# Minibinder design against a DUF5615 family PIN-like protein

Target sequence (DUF5615 family PIN-like protein from Ktedonobacterales, possibly a single domain): MAALYVDEGISRQLVIDLVAQGFVIVHALDLGPKGRHDTVLFREAQQRQTTIFTLNRADFLFLATAWQEWGLGNYFGIITPKPGKQPTPIVIAQTLLQYCRDTSSFINRIELF

Starting minibinder (63 residues): MDKETKKLFKDGRKHLRKKGYSPKQIDRQERFFKKQLKKAKSKKRRKKIIIYAYFFYYIYIDN

Here is the predicted structure of the unmutated complex.
């Protein structure tokens, strides 16, 4: 089971480096055709009960909210930057590593960084 | 709303009725997407919301 799903905005090299350290991370581009990754990633994350780390706050918050409004069950967490923030690559890498090590449950939660 | 968007909600309602959803549940679900479409500030955002609605009506809810 993947520990985190990350969207297409996350560096593939960063993911490779973290996987080499033993973390389980799935990159959105490995799941489906370019341009439609958010819907595929979102469904896969719920099926595998996995948290999503994304720079695309608006789309994934929309999907999570709609998921609950439609009564489709739990979602397993969204980690995303605060509104109006553009985190640097260093901040993204540090934050992703922090959440890779985090054993907390993020069920039905939005985590803002 | 344009003609294609009205058809999406009409067809979606019919599909959910066949799946056993009550009119009240269908109204709530449709209202959510219509509200988001009203808030959308660009054609690109509106098209994305339509794609999401399609996934909820036919992909996420169907096995």
């Amino acid at each position: 089971m993947a520990a985190l799903y990350v969207d297409e905005g996350i560096s593939r090299q960063l993911v490779i480096d973290l996987v080499a350290q033993g973390f389980v991370i799935v990159h959105a581009l490995d799941l489906g055709p370019k341009g439609r990754h958010d819907t595929v990633l979102f469904r896969e994350a719920q099926q595998r009960q996995t948290t999503i780390f994304t720079l695309n706050r608006a789309d994934f918050l929309f999907l999570a909210t709609a998921w609950q409004e439609w009564g489709l069950g739990n979602y397993f967490g969204i980690i995303t930057p605060k509104p109006g923030k553009q985190p640097t690559p260093i901040v993204i890498a540090q934050t992703l590593l922090q959440y890779c090590r985090d054993t907390s449950s993020f069920i039905n939660r939005i985590e803002l960084f | 709303m344009d003609k294609e968007t009205k058809k999406l909600f009409k067809d979606g309602r019919k599909h959910l009725r066949k799946k056993g959803y009550s009119p009240k549940q269908i109204d709530r679900q449709e209202r959510f997407f219509k509200k988001q479409l009203k808030k959308a500030k660009s054609k690109k955002r509106r098209k994305k919301i339509i794609i999401y609605a399609y996934f909820f009506y036919y992909i996420y809810i169907d096995n």

The site was a largely helical face of the target. Its nonpolar core included F62, L63, A66, W67, W70 and the loop residue L72, bordered by D59, E69 and a neighboring helix bearing T39 and R43. The starting binder covered this face mainly with its second and third helices.

None of these binders was made or assayed, so all structures and outcomes are computed predictions. Each step was compared with the reference, meaning the best design up to that point. Mutations always refer to the binder.

## Step 1: Q29->H, R45->H, Y52->R

This triple mutant underperformed the starting design in silico by a wide margin. Binder Q29, in helix 2, had rested on target W70. In helix 3, R45 had formed a salt bridge with target D59, while Y52 had hydrogen-bonded to target D38 and lain against T39, D59, F62 and L63. The variant could not be placed reliably. Losing the salt bridge or putting a charge beside nonpolar residues could have been responsible, but the effects were not separated.

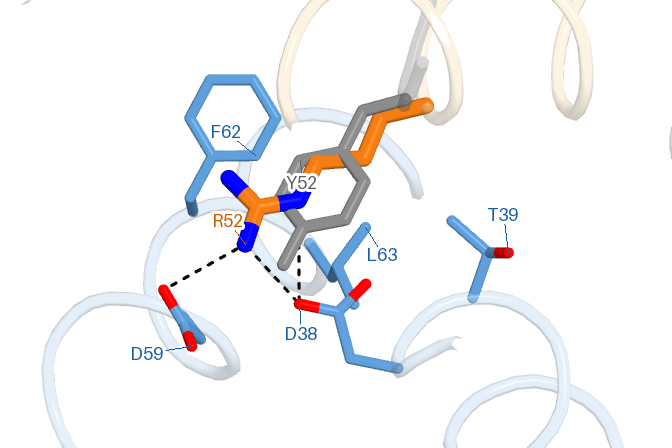
Y52->R with target D38, T39, D59, F62 and L63; close-ups show the old side chain in gray, the new one in orange and target residues in blue. Here and below, any dashes link polar atoms that lie close in one sampled model; the text counts only contacts that most of the models share.

## Step 2: F55->E

With F55->E alone, the binder fell far short of the reference in silico. The helix 3 phenylalanine had leaned on target T39, and the glutamate variant had no dependable pose. Trading a ring for a charged group may have removed packing that this design relied on.

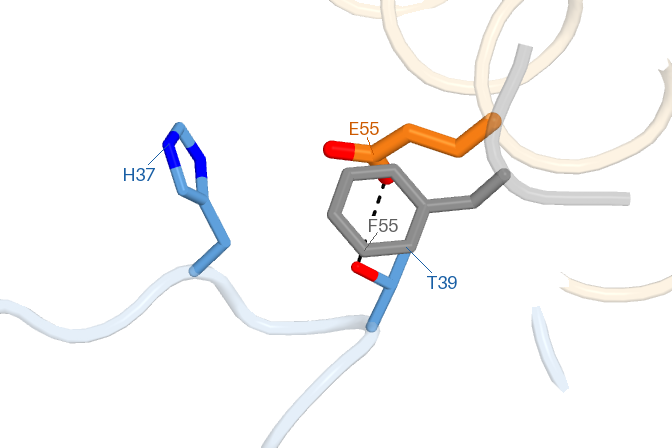
F55->E beside target H37 and T39.

## Step 3: F55->L

F55->L also underperformed heavily in silico. Leucine kept the position facing target T39 nonpolar, yet the binder's placement was again uncertain. Hydrophobicity alone was apparently not enough, and the ring's shape may have mattered in the starting design.

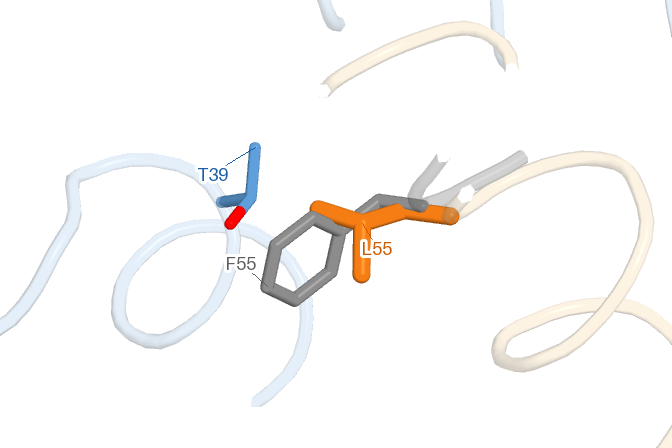
F55->L beside target T39.

## Step 4: L16->M, Y52->Q, Y60->H

Together, these mutations greatly underperformed the reference in silico. Binder L16, in helix 1, had touched target W70, and Y52 had reached target F62 and L63. Binder Y60, late in helix 3, had packed against target R43 and W67 and hydrogen-bonded to the T39 backbone. No trustworthy complex emerged. Smaller polar replacements for both tyrosines plausibly covered the site less well, though the methionine could also have contributed.

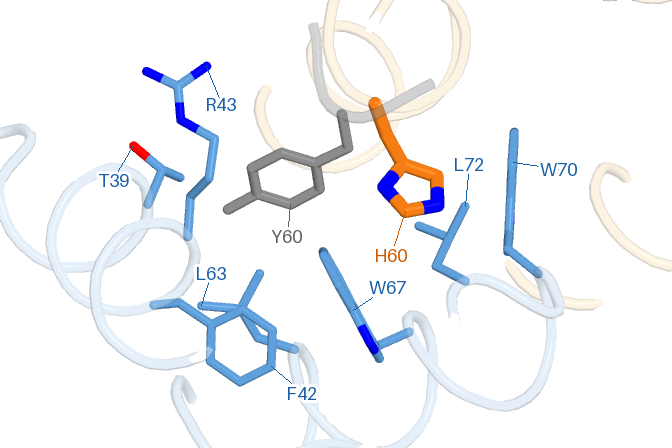
Y60->H, overlaid on the reference pose, with target T39, R43, W67 and nearby residues.

## Step 5: Q29->W, F55->H, Y60->R

This combination clearly underperformed in silico. Binder W29 kept the contact with target W70 and added a hydrogen bond to the E69 backbone. Binder H55 lay against target H37 and T39, hydrogen-bonding to the latter. Binder R60 lost the tyrosine's interactions with target T39 and W67, leaving a backbone hydrogen bond to R43, although binder I61 now reached W67. Lost packing at position 60, and a positive charge near target R43, may have outweighed the gains.

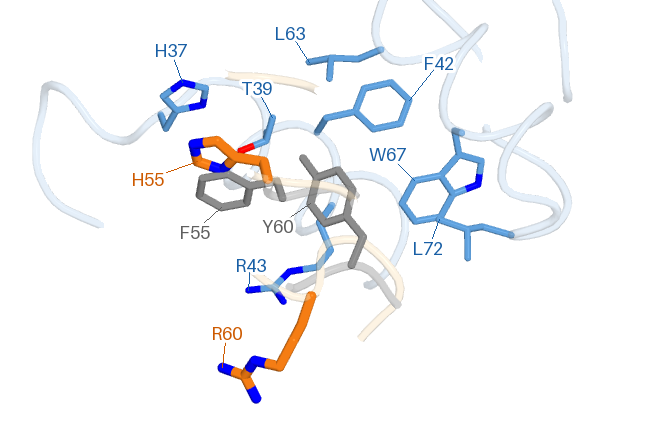
Y60->R and F55->H with target H37, T39, R43, W67 and nearby residues.

## Step 6: R28->K, F55->E, Y60->I

These three mutations outperformed the reference in silico and were all carried forward. In helix 2, binder R28 had hydrogen-bonded to the backbone of target E69, a residue that K28 only grazed. Binder E55 packed against and hydrogen-bonded to target H37 and T39. Binder I60 gave up the tyrosine's hydrogen bond but made nonpolar contact with target T39, R43 and W67. Target T39 also exchanged its contact with binder Y52 for one with F56.

The same F55->E had been very costly alone in step 2, so its effect depended on the accompanying changes. A smaller residue at position 60 may have let helix 3 settle where the glutamate could find partners, but no single mutation could be credited.

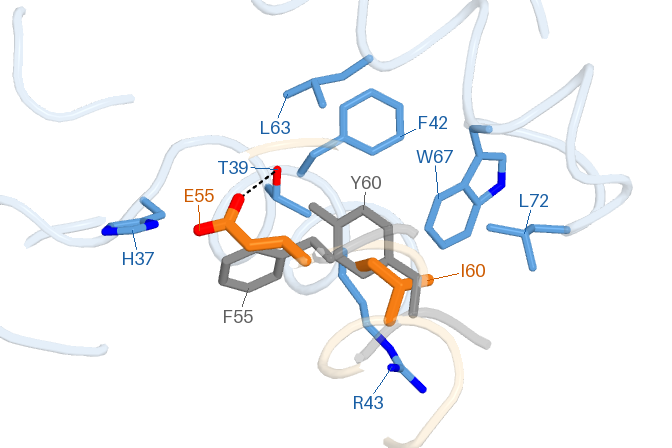
Y60->I and F55->E with target H37, T39, R43, W67 and nearby residues.

## Step 7: Y52->L

Y52->L outperformed the reference in silico by a large margin and joined the step 6 mutations in the new reference. Leucine retained the packing on target D59, F62 and L63 while dropping the tyrosine's hydrogen bonds to D38 and D59. Elsewhere, binder Y21 and Q25 came onto target W70, with Q25 also hydrogen-bonding to its backbone. Binder F33 left W70, E55 lost its hydrogen bond to target H37, and F56 moved off target T39.

A compact nonpolar side chain probably fitted against target F62 and L63 well enough to reseat the binder, which would explain the distant changes. The tyrosine's hydrogen bonds were dispensable here.

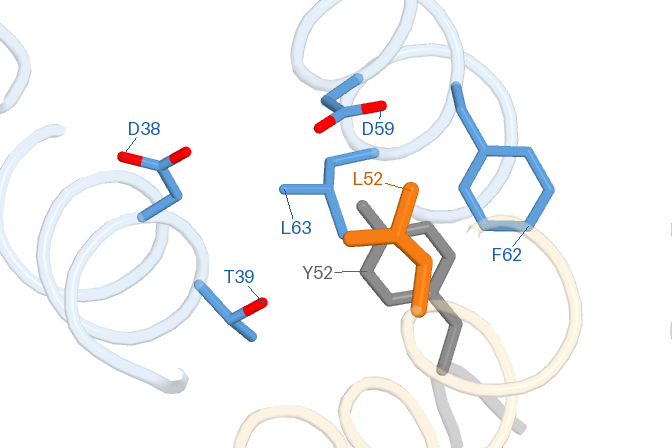
Y52->L with target D38, T39, D59, F62 and L63.

## Step 8: F32->I, F56->Y, I59->E

The variant bearing these mutations severely underperformed in silico. Binder F32, in helix 2, had covered target F62, T65, A66 and E69. In helix 3, F56 had sat among target A66, W67, W70 and L72, and I59 against target T39 and R43. No convincing pose remained. Any of the changes could have hurt, by shrinking the contact at 32, burying a hydroxyl at 56 or charging a packing position at 59.

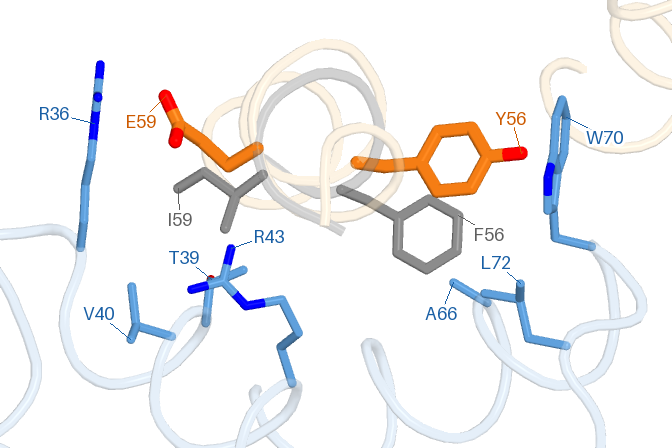
F56->Y and I59->E, overlaid on the reference pose, with target T39, R43, A66, W70 and L72 among the residues drawn.

## Step 9: K28->Y, F33->Y, E55->R

In silico, this set performed far below the reference. Binder Y28 packed on and hydrogen-bonded to target E69, and Y33, in helix 2, kept the contact with target F62. Binder R55 still touched target T39 but hydrogen-bonded to H37 instead. Meanwhile, binder Q25 and Q29 lost their hydrogen bonds to the target backbone at W70 and, for Q29, at A66. Helix 2 may have been less well anchored despite its new contact.

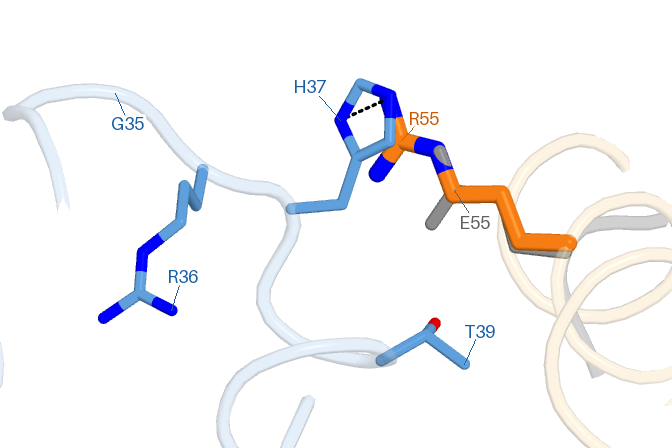
E55->R with target G35, R36, H37 and T39.

## Step 10: F32->M, F33->Y, L52->V

Substantial underperformance in silico followed these mutations. All three binder positions had packed on target F62, and the variant had no well-defined placement. Methionine lacks a flat ring, tyrosine adds a hydroxyl and valine is shorter than leucine, so the fit around F62 may have suffered from several sides.

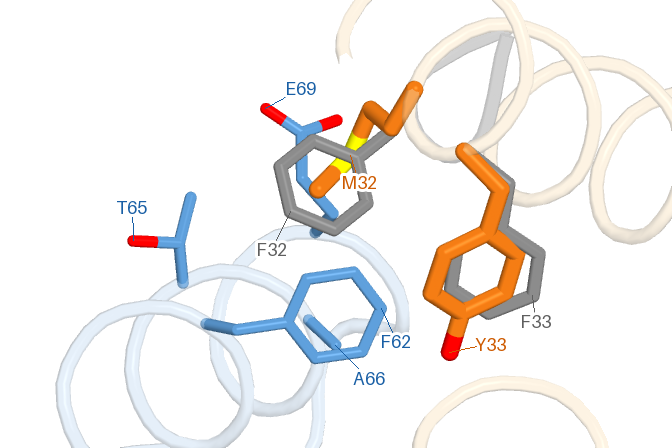
F32->M and F33->Y, overlaid on the reference pose, with target F62, T65, A66 and E69.

## Step 11: K28->Y, K48->V, F56->W

This variant, too, greatly underperformed the reference in silico. Binder K28 had been marginal, but K48 in helix 3 had formed a salt bridge with target D59, which valine cannot do. Tryptophan at 56 may also have been too bulky for the space between target A66, W67, W70 and L72. Without a reliable pose, the cause stayed open.

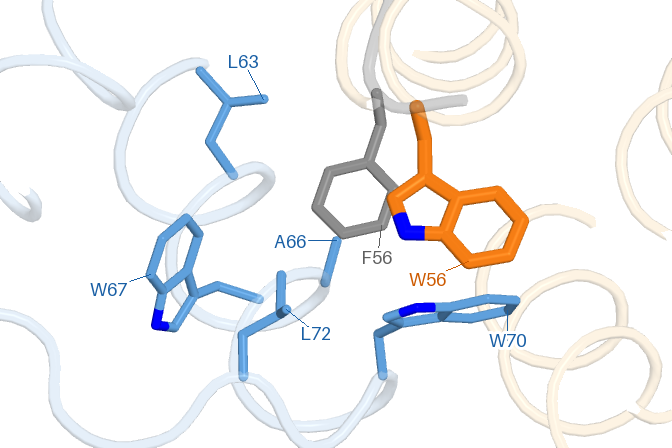
F56->W, overlaid on the reference pose, with target L63, A66, W67, W70 and L72.

## Step 12: F32->R

On its own, F32->R made the binder underperform sharply in silico. The ring had spanned target F62, T65, A66 and E69, and the arginine variant could not be positioned with confidence. Although arginine could in principle pair with target E69, the patch appeared to need broad nonpolar cover more than a complementary charge.

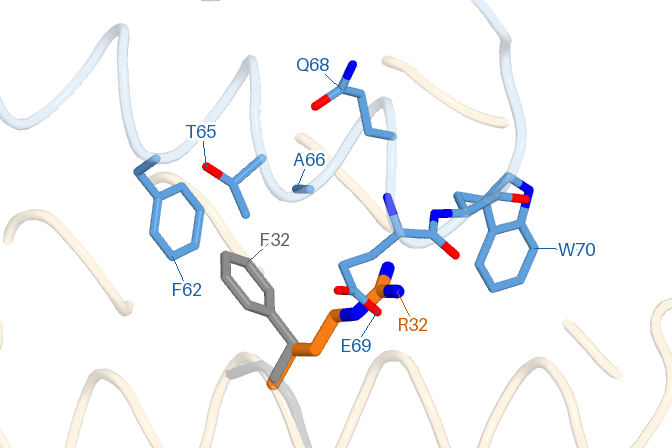
F32->R, overlaid on the reference pose, with target F62, T65, A66, E69 and nearby residues.

## Step 13: K28->E, E55->A, F56->M

The reference far outperformed this triple mutant in silico. Binder E28 put a negative charge near target E69, A55 could not make the glutamate's side-chain hydrogen bond to target T39, and M56 removed the ring beside target W67 and W70. Each was a plausible liability, but the modelled complex was too uncertain to distinguish them.

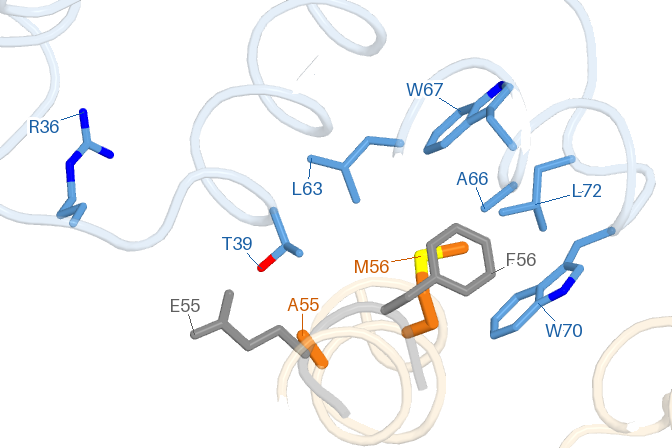
F56->M and E55->A with target T39, A66, W67, W70, L72 and nearby residues.

## Step 14: I26->V

I26->V underperformed in silico by a wide margin. Binder I26, in helix 2, had only brushed target W70, and valine made no consistent contact. Binder Q29 also lost its hydrogen bond to the backbone of target A66. These small differences did not readily explain so large a drop.

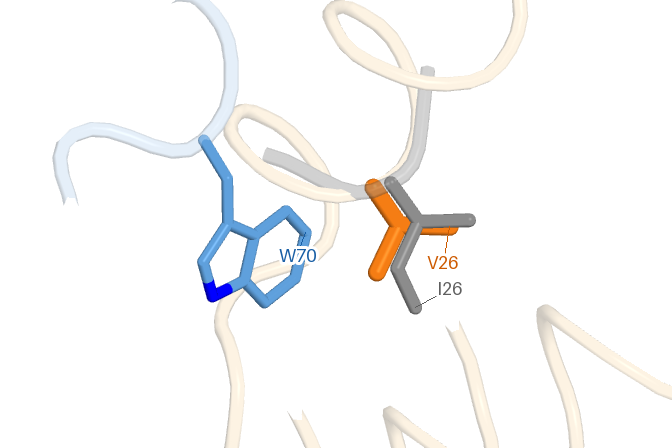
I26->V near target W70.

## Step 15: Y21->H, F33->N, I59->Y

This variant roughly matched the reference in silico and was not carried forward. Binder H21, in the loop before helix 2, stayed on target W70, whereas N33 scarcely reached target F62. Binder Y59 kept a backbone hydrogen bond to target R43 but lost the packing on T39 and R43.

Binder K28 settled against target E69, and K48 gained a salt bridge to target D38. In exchange, binder F32 left E69, and Q29 lost its hydrogen bonds to the target backbone. The gains and losses may have offset each other.

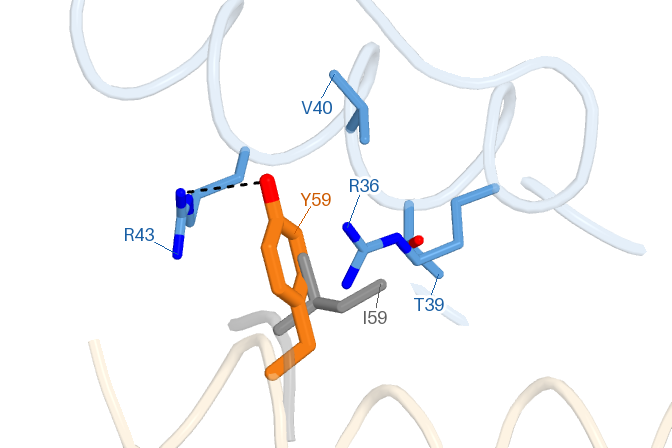
I59->Y with target R36, T39, V40 and R43.

## Step 16: F33->M

The single mutation F33->M strongly underperformed in silico. Methionine kept the contact with target F62 and extended to W70. Binder E55 gained a hydrogen bond to target H37, F56 reached L63 and Y57 reached W70. However, binder L16 and Y21 came off target W70, and Q25 lost its hydrogen bond there. Since asparagine had been tolerated in step 15, the cause was probably less the missing ring than a rearrangement around W70, which partly undid the contacts gained in step 7.

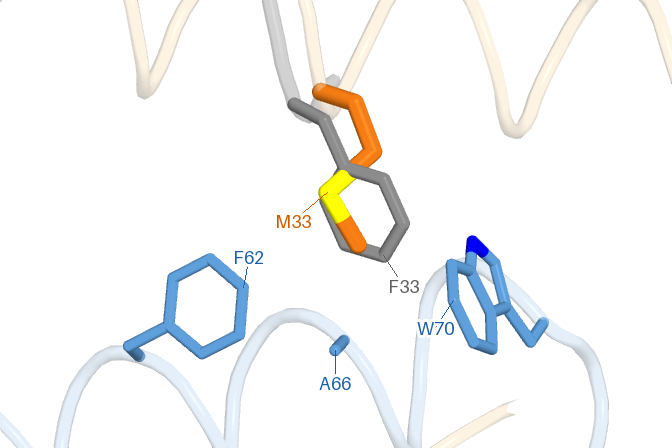
F33->M with target F62, A66 and W70.

## Final design

The best design came from step 7 and carried R28->K, Y52->L, F55->E and Y60->I. It far outperformed the starting binder in silico, with a confidently predicted interface.

Final sequence: MDKETKKLFKDGRKHLRKKGYSPKQIDKQERFFKKQLKKAKSKKRRKKIIILAYEFYYIIIDN

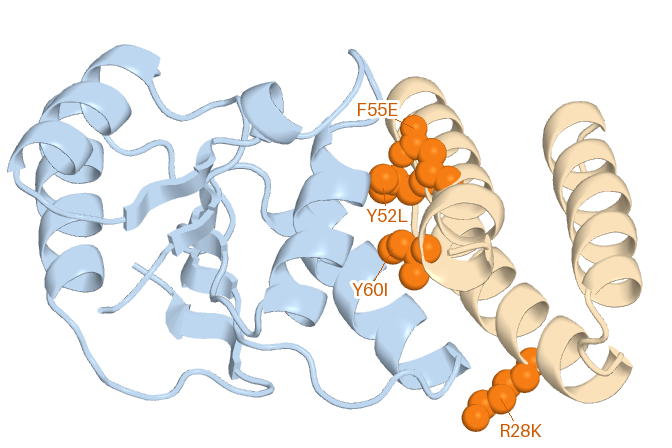
The whole final complex, with the target in pale blue, the binder in pale orange and side chains that differ from the start as orange spheres.

## What the target wants from a binder

The predictions favored close nonpolar packing on the target's aromatic residues. Target F62 was covered by binder F32, F33, Q36, I49 and L52. Leucine in place of tyrosine at 52 was the one isolated gain, and the ring at 32 looked worth preserving. Binder F56 occupied the patch formed by target A66, W67, W70 and L72. Every variant replacing it fared much worse, though each also carried other mutations. Target W70 was surrounded by binder L16, Y21, Q25, Q29 and I61, with the glutamines hydrogen-bonding to the target backbone.

At the edges, the preferred design placed positive binder residues R45 and K48 by target D59, and branched nonpolar I59 and I60 against target T39, with I59 reaching R43 and I60 reaching W67. Glutamate at binder position 55 hydrogen-bonded to target T39, but was favored only in designs that also had K28 and I60.

The predictions argued against arginine at binder position 32, valine at 26 and methionine at 33, and more tentatively against polar replacements at 52 and 60. New contacts did not ensure a better design, especially when they came at the expense of those around target W70.